# Reviewing a minibinder against a Thalassotalea helix-turn-helix protein

The target is a helix-turn-helix domain-containing protein from Thalassotalea.

Target sequence: MDIQKPLQTLASLARGVDPISKQAFAKDSPYNHPEIIRDLFSCVDFINDQTKRVRLTPEQIKQKNIDKGLPMNCGMPWTPALKQNLAEQFRQGLSVKDLASKFERTNASITAELKRQGLINEGGLPPF

Starting binder: MEEEEGEGEDDEEERRERLRKAIRQHKLFDKIMAVMMKLLMEIMEEREEEEDDDDDDDDDDDDKIDELMMKLARILLMFTLHFVEFLFYFLSNQ

Modelled complex:
Amino acid sequence: MDIQKPLQTLASLARGVDPISKQAFAKDSPYNHPEIIRDLFSCVDFINDQTKRVRLTPEQIKQKNIDKGLPMNCGMPWTPALKQNLAEQFRQGLSVKDLASKFERTNASITAELKRQGLINEGGLPPF
Amino acid sequence: MEEEEGEGEDDEEERRERLRKAIRQHKLFDKIMAVMMKLLMEIMEEREEEEDDDDDDDDDDDDKIDELMMKLARILLMFTLHFVEFLFYFLSNQ
């Protein structure tokens, strides 16, 4: 996901600069309204913080999780291989707690993925 | 000779400049809309992925995302109203 160009456009607006002409907006322009400018800066700051998380390599994400005391793979995407492996081990009888430990994810993450695959219902029980 | 084809040309140049301004405003609005829609769509997609981790203690993150969505919506509304006003003025001055 590459949001750098959209973010640059938003940042230009926050500085009161027309992102197409590269010229500053007139002082009385609606694009220079102080509340809009403040909202634009707030949005840019928040998105930059979120983008820093997205830019991290898998190794950096894992290290950040370890530093926070979270399971190592917390927030990592489920690959098709991981989904299949989870389903196979669940069918072998491993509990959600065992699966969370083995996959280094939260119980909630394991439960959510099993629900998506149809292996458990909302109660956490196998459909049969 | 202060004549004055210049006057007719000034009117035509003013008309051309007004048209160029309208085109610039339209392009600016289109770019802003595209950027805002892209950001909103990506934020909603990211929120959907986090919902898959039920029972995570992330009320703080949800509140921040909701606040961001409200600010983006407010910005979008203000820019839309400005563009509508510009269009109304431009059409009235044809």

All structures and outcomes here are computed predictions, plausible but untested by experiment.

## Round 1: L28M and K71R

With L28M and K71R, the modelled interaction gets weaker than the starting design's. Binder Leu28 originally nestles among target Asp18, Pro19, Phe25 and Tyr31, while binder Lys71 hydrogen-bonds to target Ser42. The variant cannot be placed reliably, and either conservative substitution could be responsible.

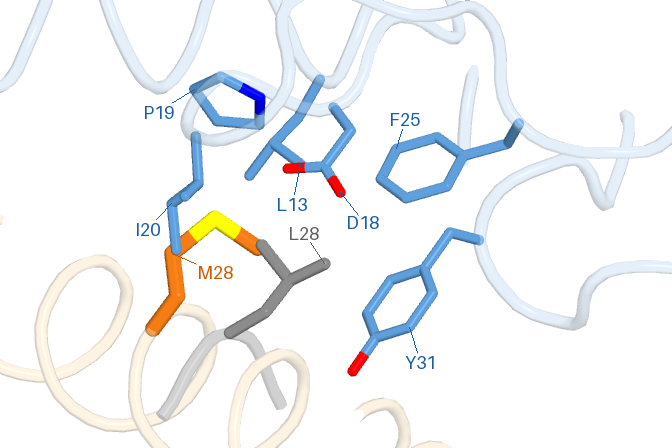
L28M, with the old side chain gray, the new one orange, and target residues including Pro19, Phe25 and Tyr31 blue. Here and below, any dashes link polar atoms that lie close in one sampled model; some don't hold up in repeat predictions, and the text doesn't count them.

## Round 2: E42D and D56N

E42D and D56N leave predicted binding about the same, so the starting design remains the incumbent. The binder's shorter Asp42 keeps target Met1 but no longer reaches Ile3. Binder Asp56 only grazes the target, so there is probably little to lose there.

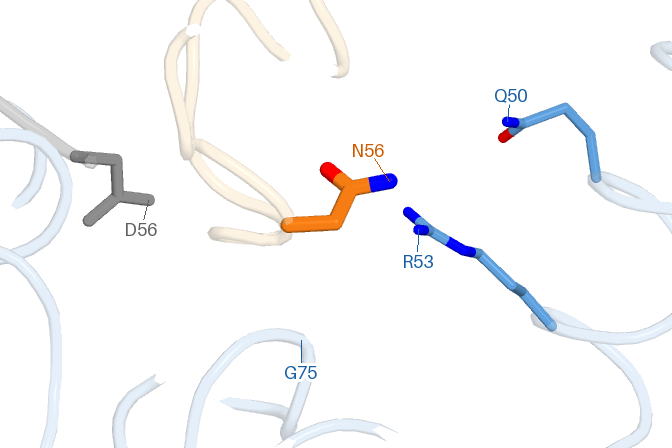
D56N near target Gln50, Arg53 and Gly75.

## Round 3: F79L

F79L is predicted to diminish binding. Binder Phe79 rests against target Tyr31 and Ile36, whereas the leucine variant has no dependable placement. Both side chains are hydrophobic, which suggests that shape matters here.

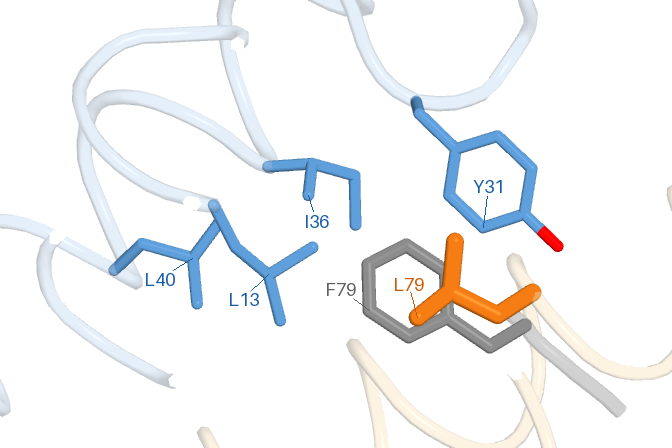
F79L beside target Tyr31 and Ile36.

## Round 4: E51M and F79Y

With E51M and F79Y, the modelled interface improves, and both are carried forward. Binder Tyr79 keeps the contacts with target Tyr31 and Ile36, with no hydrogen bond evident for its hydroxyl. Binder position 51 makes no stable contact before or after. Tyrosine is thus the likelier contributor, though neither substitution is tested alone.

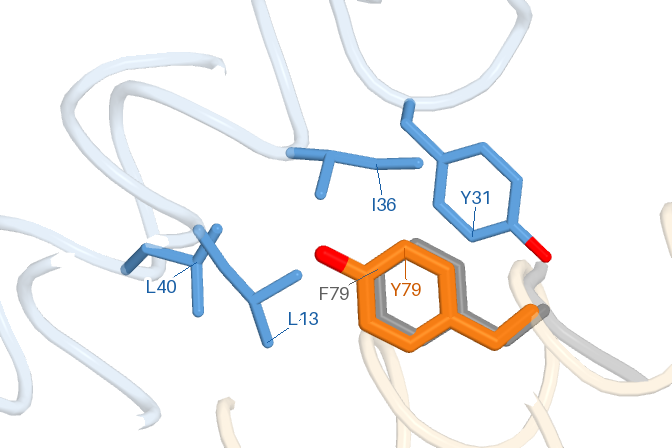
F79Y beside target Tyr31 and Ile36.

## Round 5: L28F and L68I

L28F with L68I matches the incumbent in silico and is set aside. The binder shifts, its larger Phe28 additionally reaching target Leu13 and Ile20, and its Ile68 adding target Ser42 to Cys43 and Phe46. The wider contact brings no net advantage.

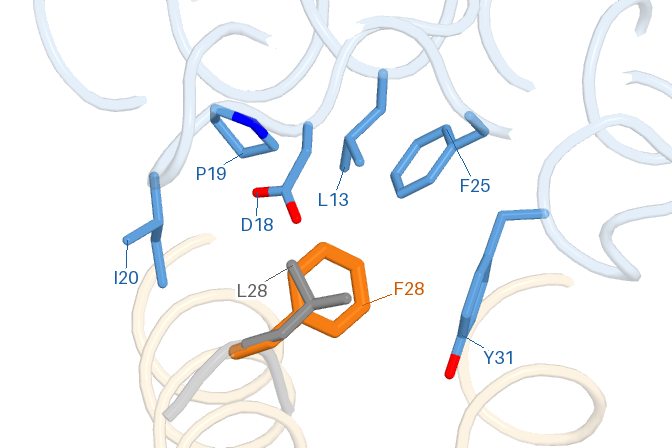
L28F among target Leu13, Ile20, Phe25 and Tyr31.

## Round 6: E5K and E42Y

E5K and E42Y together are predicted to boost binding, giving a new incumbent. Binder position 5 stays out of steady contact, while Tyr42, like the glutamate before it, lies against target Ile3. A ring plausibly suits that hydrophobic neighbour better than a carboxylate, although both substitutions also make this acidic binder less negative.

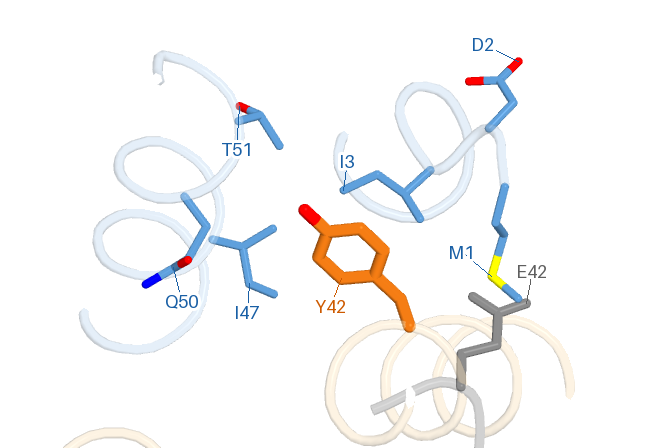
E42Y near target Ile3, Ile47 and Gln50.

## Round 7: K71G and Y79F

The K71G and Y79F variant is expected to be a far weaker binder, and its position on the target is uncertain. Glycine removes the side chain that meets target Asp39 and Ser42, and may destabilize the binder's second helix. Because earlier designs tolerate Phe79, glycine is the main suspect.

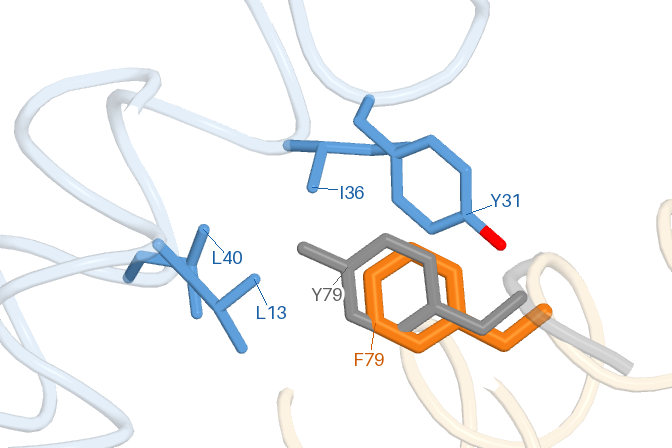
Y79F beside target Tyr31 and Ile36.

## Round 8: I32Y and E49P

Under I32Y and E49P, the modelled interface deteriorates sharply, leaving no trustworthy arrangement. Binder Ile32 sits against target Leu13, where tyrosine may be too bulky. Binder Glu49 has no steady partner, but proline could disrupt the first helix. Either effect might account for the loss.

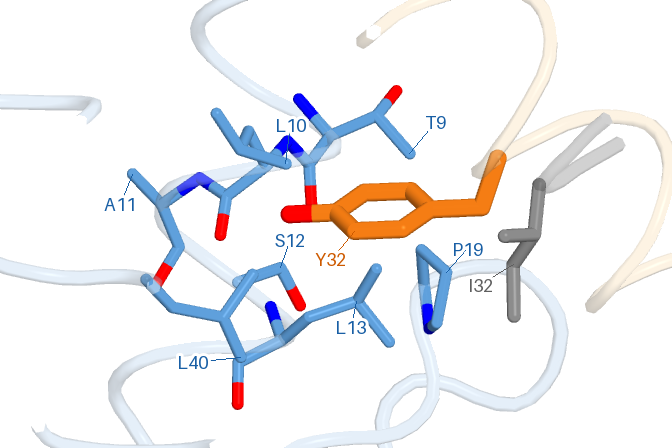
I32Y among target Thr9, Leu10, Leu13 and Leu40.

## Round 9: L68I

On its own, L68I outperforms the incumbent in silico and is kept. Binder Ile68 retains target Cys43 and Phe46, and binder Ile43 now meets target Ile47. Moving the side chain's branch may let the helices settle more snugly. The same substitution brings no gain in round 5, alongside Phe28 and on an earlier background, so context appears to matter.

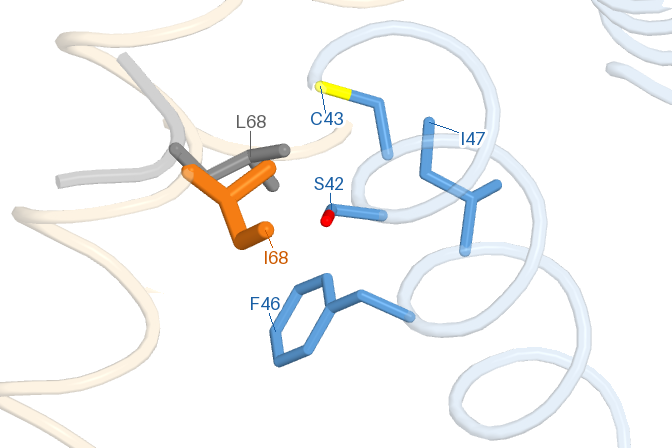
L68I beside target Cys43, Phe46 and Ile47.

## Round 10: L28F and D61R

L28F and D61R barely alter the modelled interaction, and neither is kept. Binder Phe28 again reaches target Leu13. Binder position 61 trades its salt bridge with target Arg53 for a hydrogen bond to Gln50, leaving two positive charges close together. New salt bridges from binder Glu46 to target Arg53 and Arg55, and from binder Glu49 to target Arg55, may compensate.

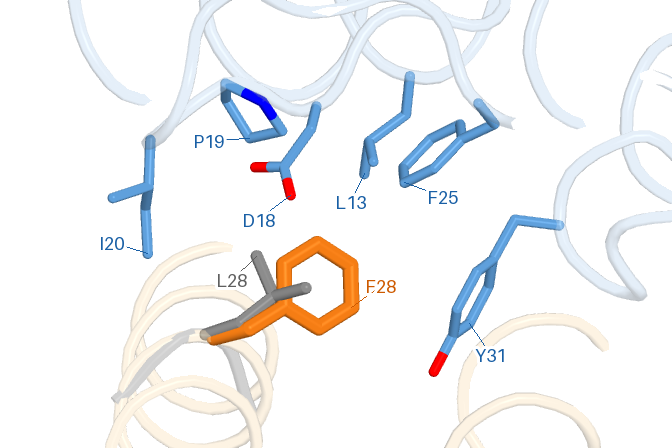
L28F among target Leu13, Pro19, Phe25 and Tyr31.

## Round 11: E46Y and K71E

With E46Y and K71E, the modelled interaction gets much weaker. Binder Tyr46 gains hydrogen bonds to target Gln50 and Arg53, though binder Ile43 loses target Ile47. Binder Glu71 preserves the bond to target Ser42 but puts a negative charge beside Asp39. That repulsion is the likeliest cause, though it is not isolated.

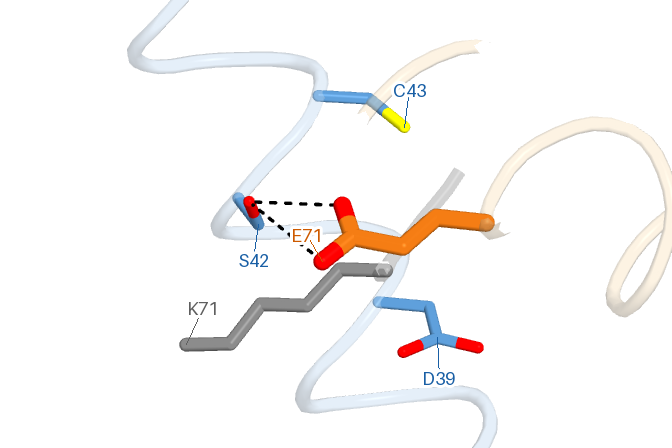
K71E beside target Asp39, Ser42 and Cys43.

## Round 12: D53S and Y79A

D53S and Y79A leave predicted binding level, and the incumbent stands. Binder position 53 still lacks a stable contact, while Ala79 keeps target Tyr31 but loses Ile36. The binder shifts, gaining contacts with target Thr9, Ile20 and Pro30 while giving up others with Phe46 and Arg53. This repositioning may offset the missing ring.

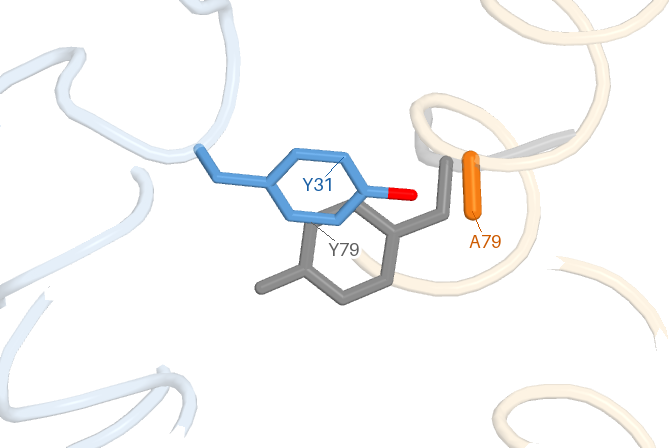
Y79A beside target Tyr31.

## Round 13: V35S and E48Q

V35S with E48Q makes no appreciable difference in silico and is not adopted. Binder Ser35 keeps valine's contacts with target Pro6 and Thr9 and adds a hydrogen bond to the latter, perhaps repaying the lost hydrophobic surface. Binder position 48 has no regular partner either way.

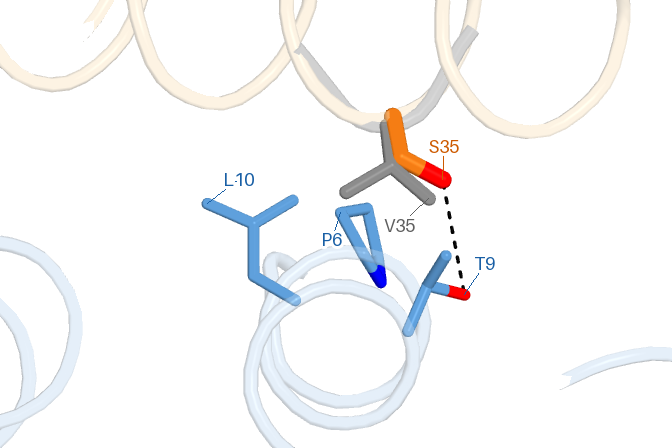
V35S beside target Pro6, Thr9 and Leu10.

## Round 14: E49D

After E49D, the modelled interface holds steady, so the incumbent stays. The binder's shorter acid switches its salt bridge from target Arg116 to Arg55, apparently an even exchange.

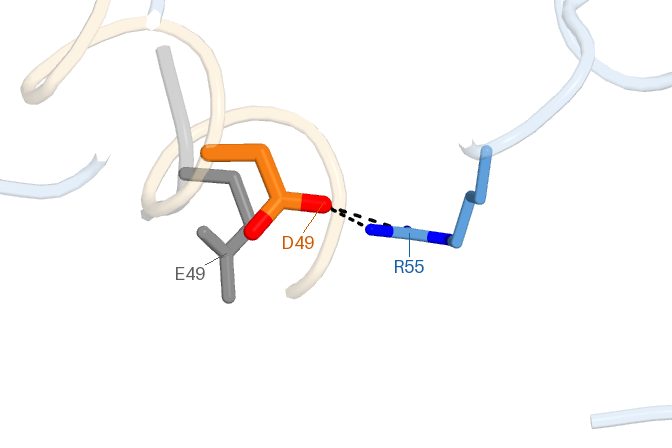
E49D beside target Arg55.

## Round 15: D53S and H82A

The D53S and H82A variant is expected to bind about as well as the incumbent, which remains. Binder Ser53 gains a hydrogen bond to the backbone of target Gly75, while binder Ala82 keeps target Pro30 but loses Tyr31. The two effects may be small, or may cancel.

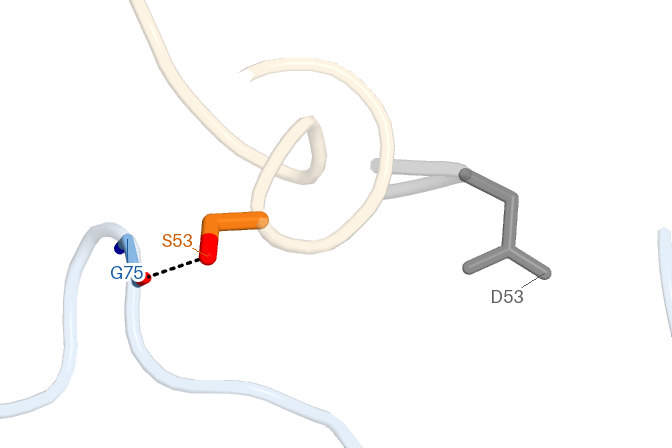
D53S beside target Gly75.

## Round 16: L39R and E49R

L39R and E49R are predicted to diminish binding greatly. Binder Leu39 fits among target Pro6, Leu10 and Ile47, whereas arginine reaches only Ile3, probably because that hydrophobic patch cannot accommodate a charge. Binder Arg49 forfeits the salt bridge to target Arg116. The binder also shifts, pulling its Leu28 away from target Phe25 and Tyr31.

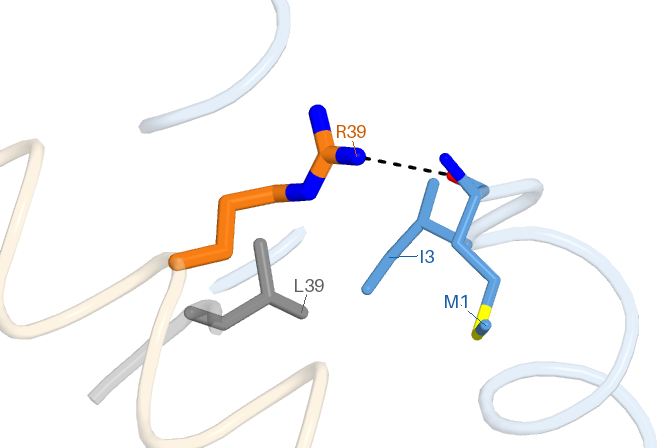
L39R near target Met1 and Ile3.

## Round 17: D52L

D52L has little effect on the modelled interaction and is not retained. Binder Asp52 touches target Cys74 and hydrogen-bonds to Thr106, while leucine holds neither. These loop contacts therefore seem dispensable.

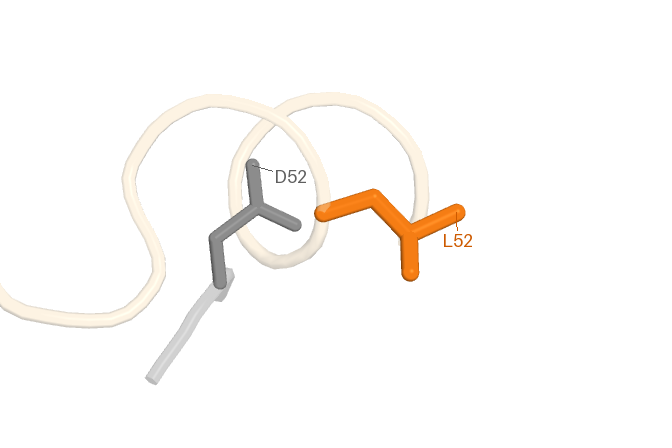
D52L, with no target residue near enough to draw.

## Round 18: E49F

E49F performs on a par with the incumbent in silico and does not replace it. Binder position 49 exchanges its salt bridge with target Arg116 for packing against Arg55, which also pairs with binder Glu46. Losing the original bridge seems affordable, pointing toward L39R as the larger problem in round 16.

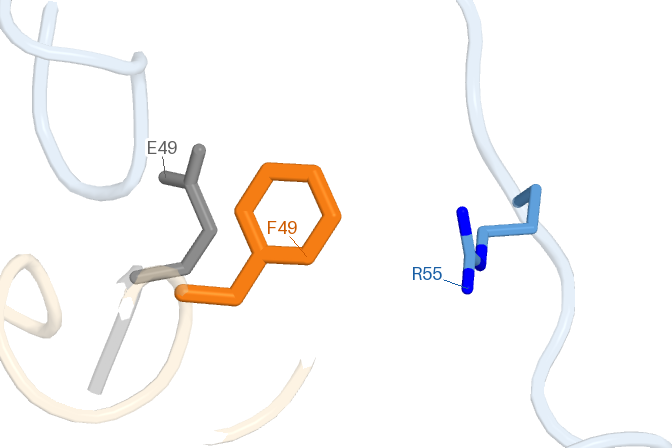
E49F beside target Arg55.

## Round 19: L28M and Y79I

L28M with Y79I underperforms in silico. Binder Met28 keeps leucine's neighbours and adds target Ile20, while binder Ile79 loses target Ile36. Alanine loses that contact too without a net penalty, so the contacts do not explain the result. Both Met28 variants fare worse, but each carries a second substitution.

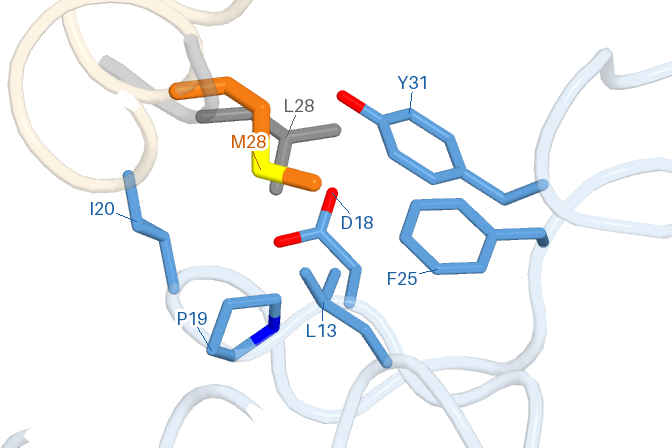
L28M among target Pro19, Ile20, Phe25 and Tyr31.

## The design with E5K, E42Y, E51M, L68I and F79Y

The best design is the incumbent from round 9. It is expected to be a far stronger binder than the start, and its interface is modelled with confidence.

Final binder: MEEEKGEGEDDEEERRERLRKAIRQHKLFDKIMAVMMKLLMYIMEEREEEMDDDDDDDDDDDDKIDEIMMKLARILLMYTLHFVEFLFYFLSNQ

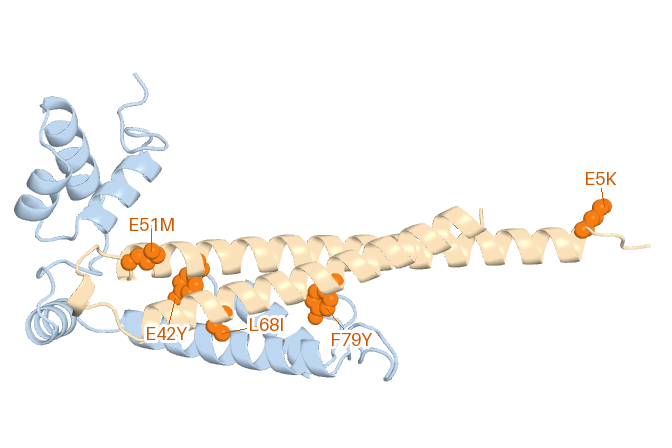
The final complex, with the target pale blue, the binder pale orange and the substituted side chains as orange spheres.

## What this target wants from a binder

The predictions favor two helices presenting a hydrophobic face. On the first, binder Leu28 meets target Pro19, Phe25 and Tyr31, binder Ile32 meets target Leu13, and binder Leu39 fills the patch around target Leu10. Binder Tyr42 extends this face to target Ile3, Ile47 and Gln50. On the second, the favored residues are Ile68 against target Cys43 and Phe46, and Tyr79 against target Tyr31 and Ile36. Leucine at binder position 79 fares worse than phenylalanine, although an alanine variant holds level by shifting.

Among polar contacts, the predictions favor keeping binder Lys71 beside target Asp39 and Ser42. Binder positions 35, 52, 53 and 82 tolerate the replacements tried, and position 49 accepts aspartate or phenylalanine. Judging from paired substitutions, the binder should avoid arginine at 39, glutamate or glycine at 71, a bulky ring at 32, proline within the first helix and possibly methionine at 28.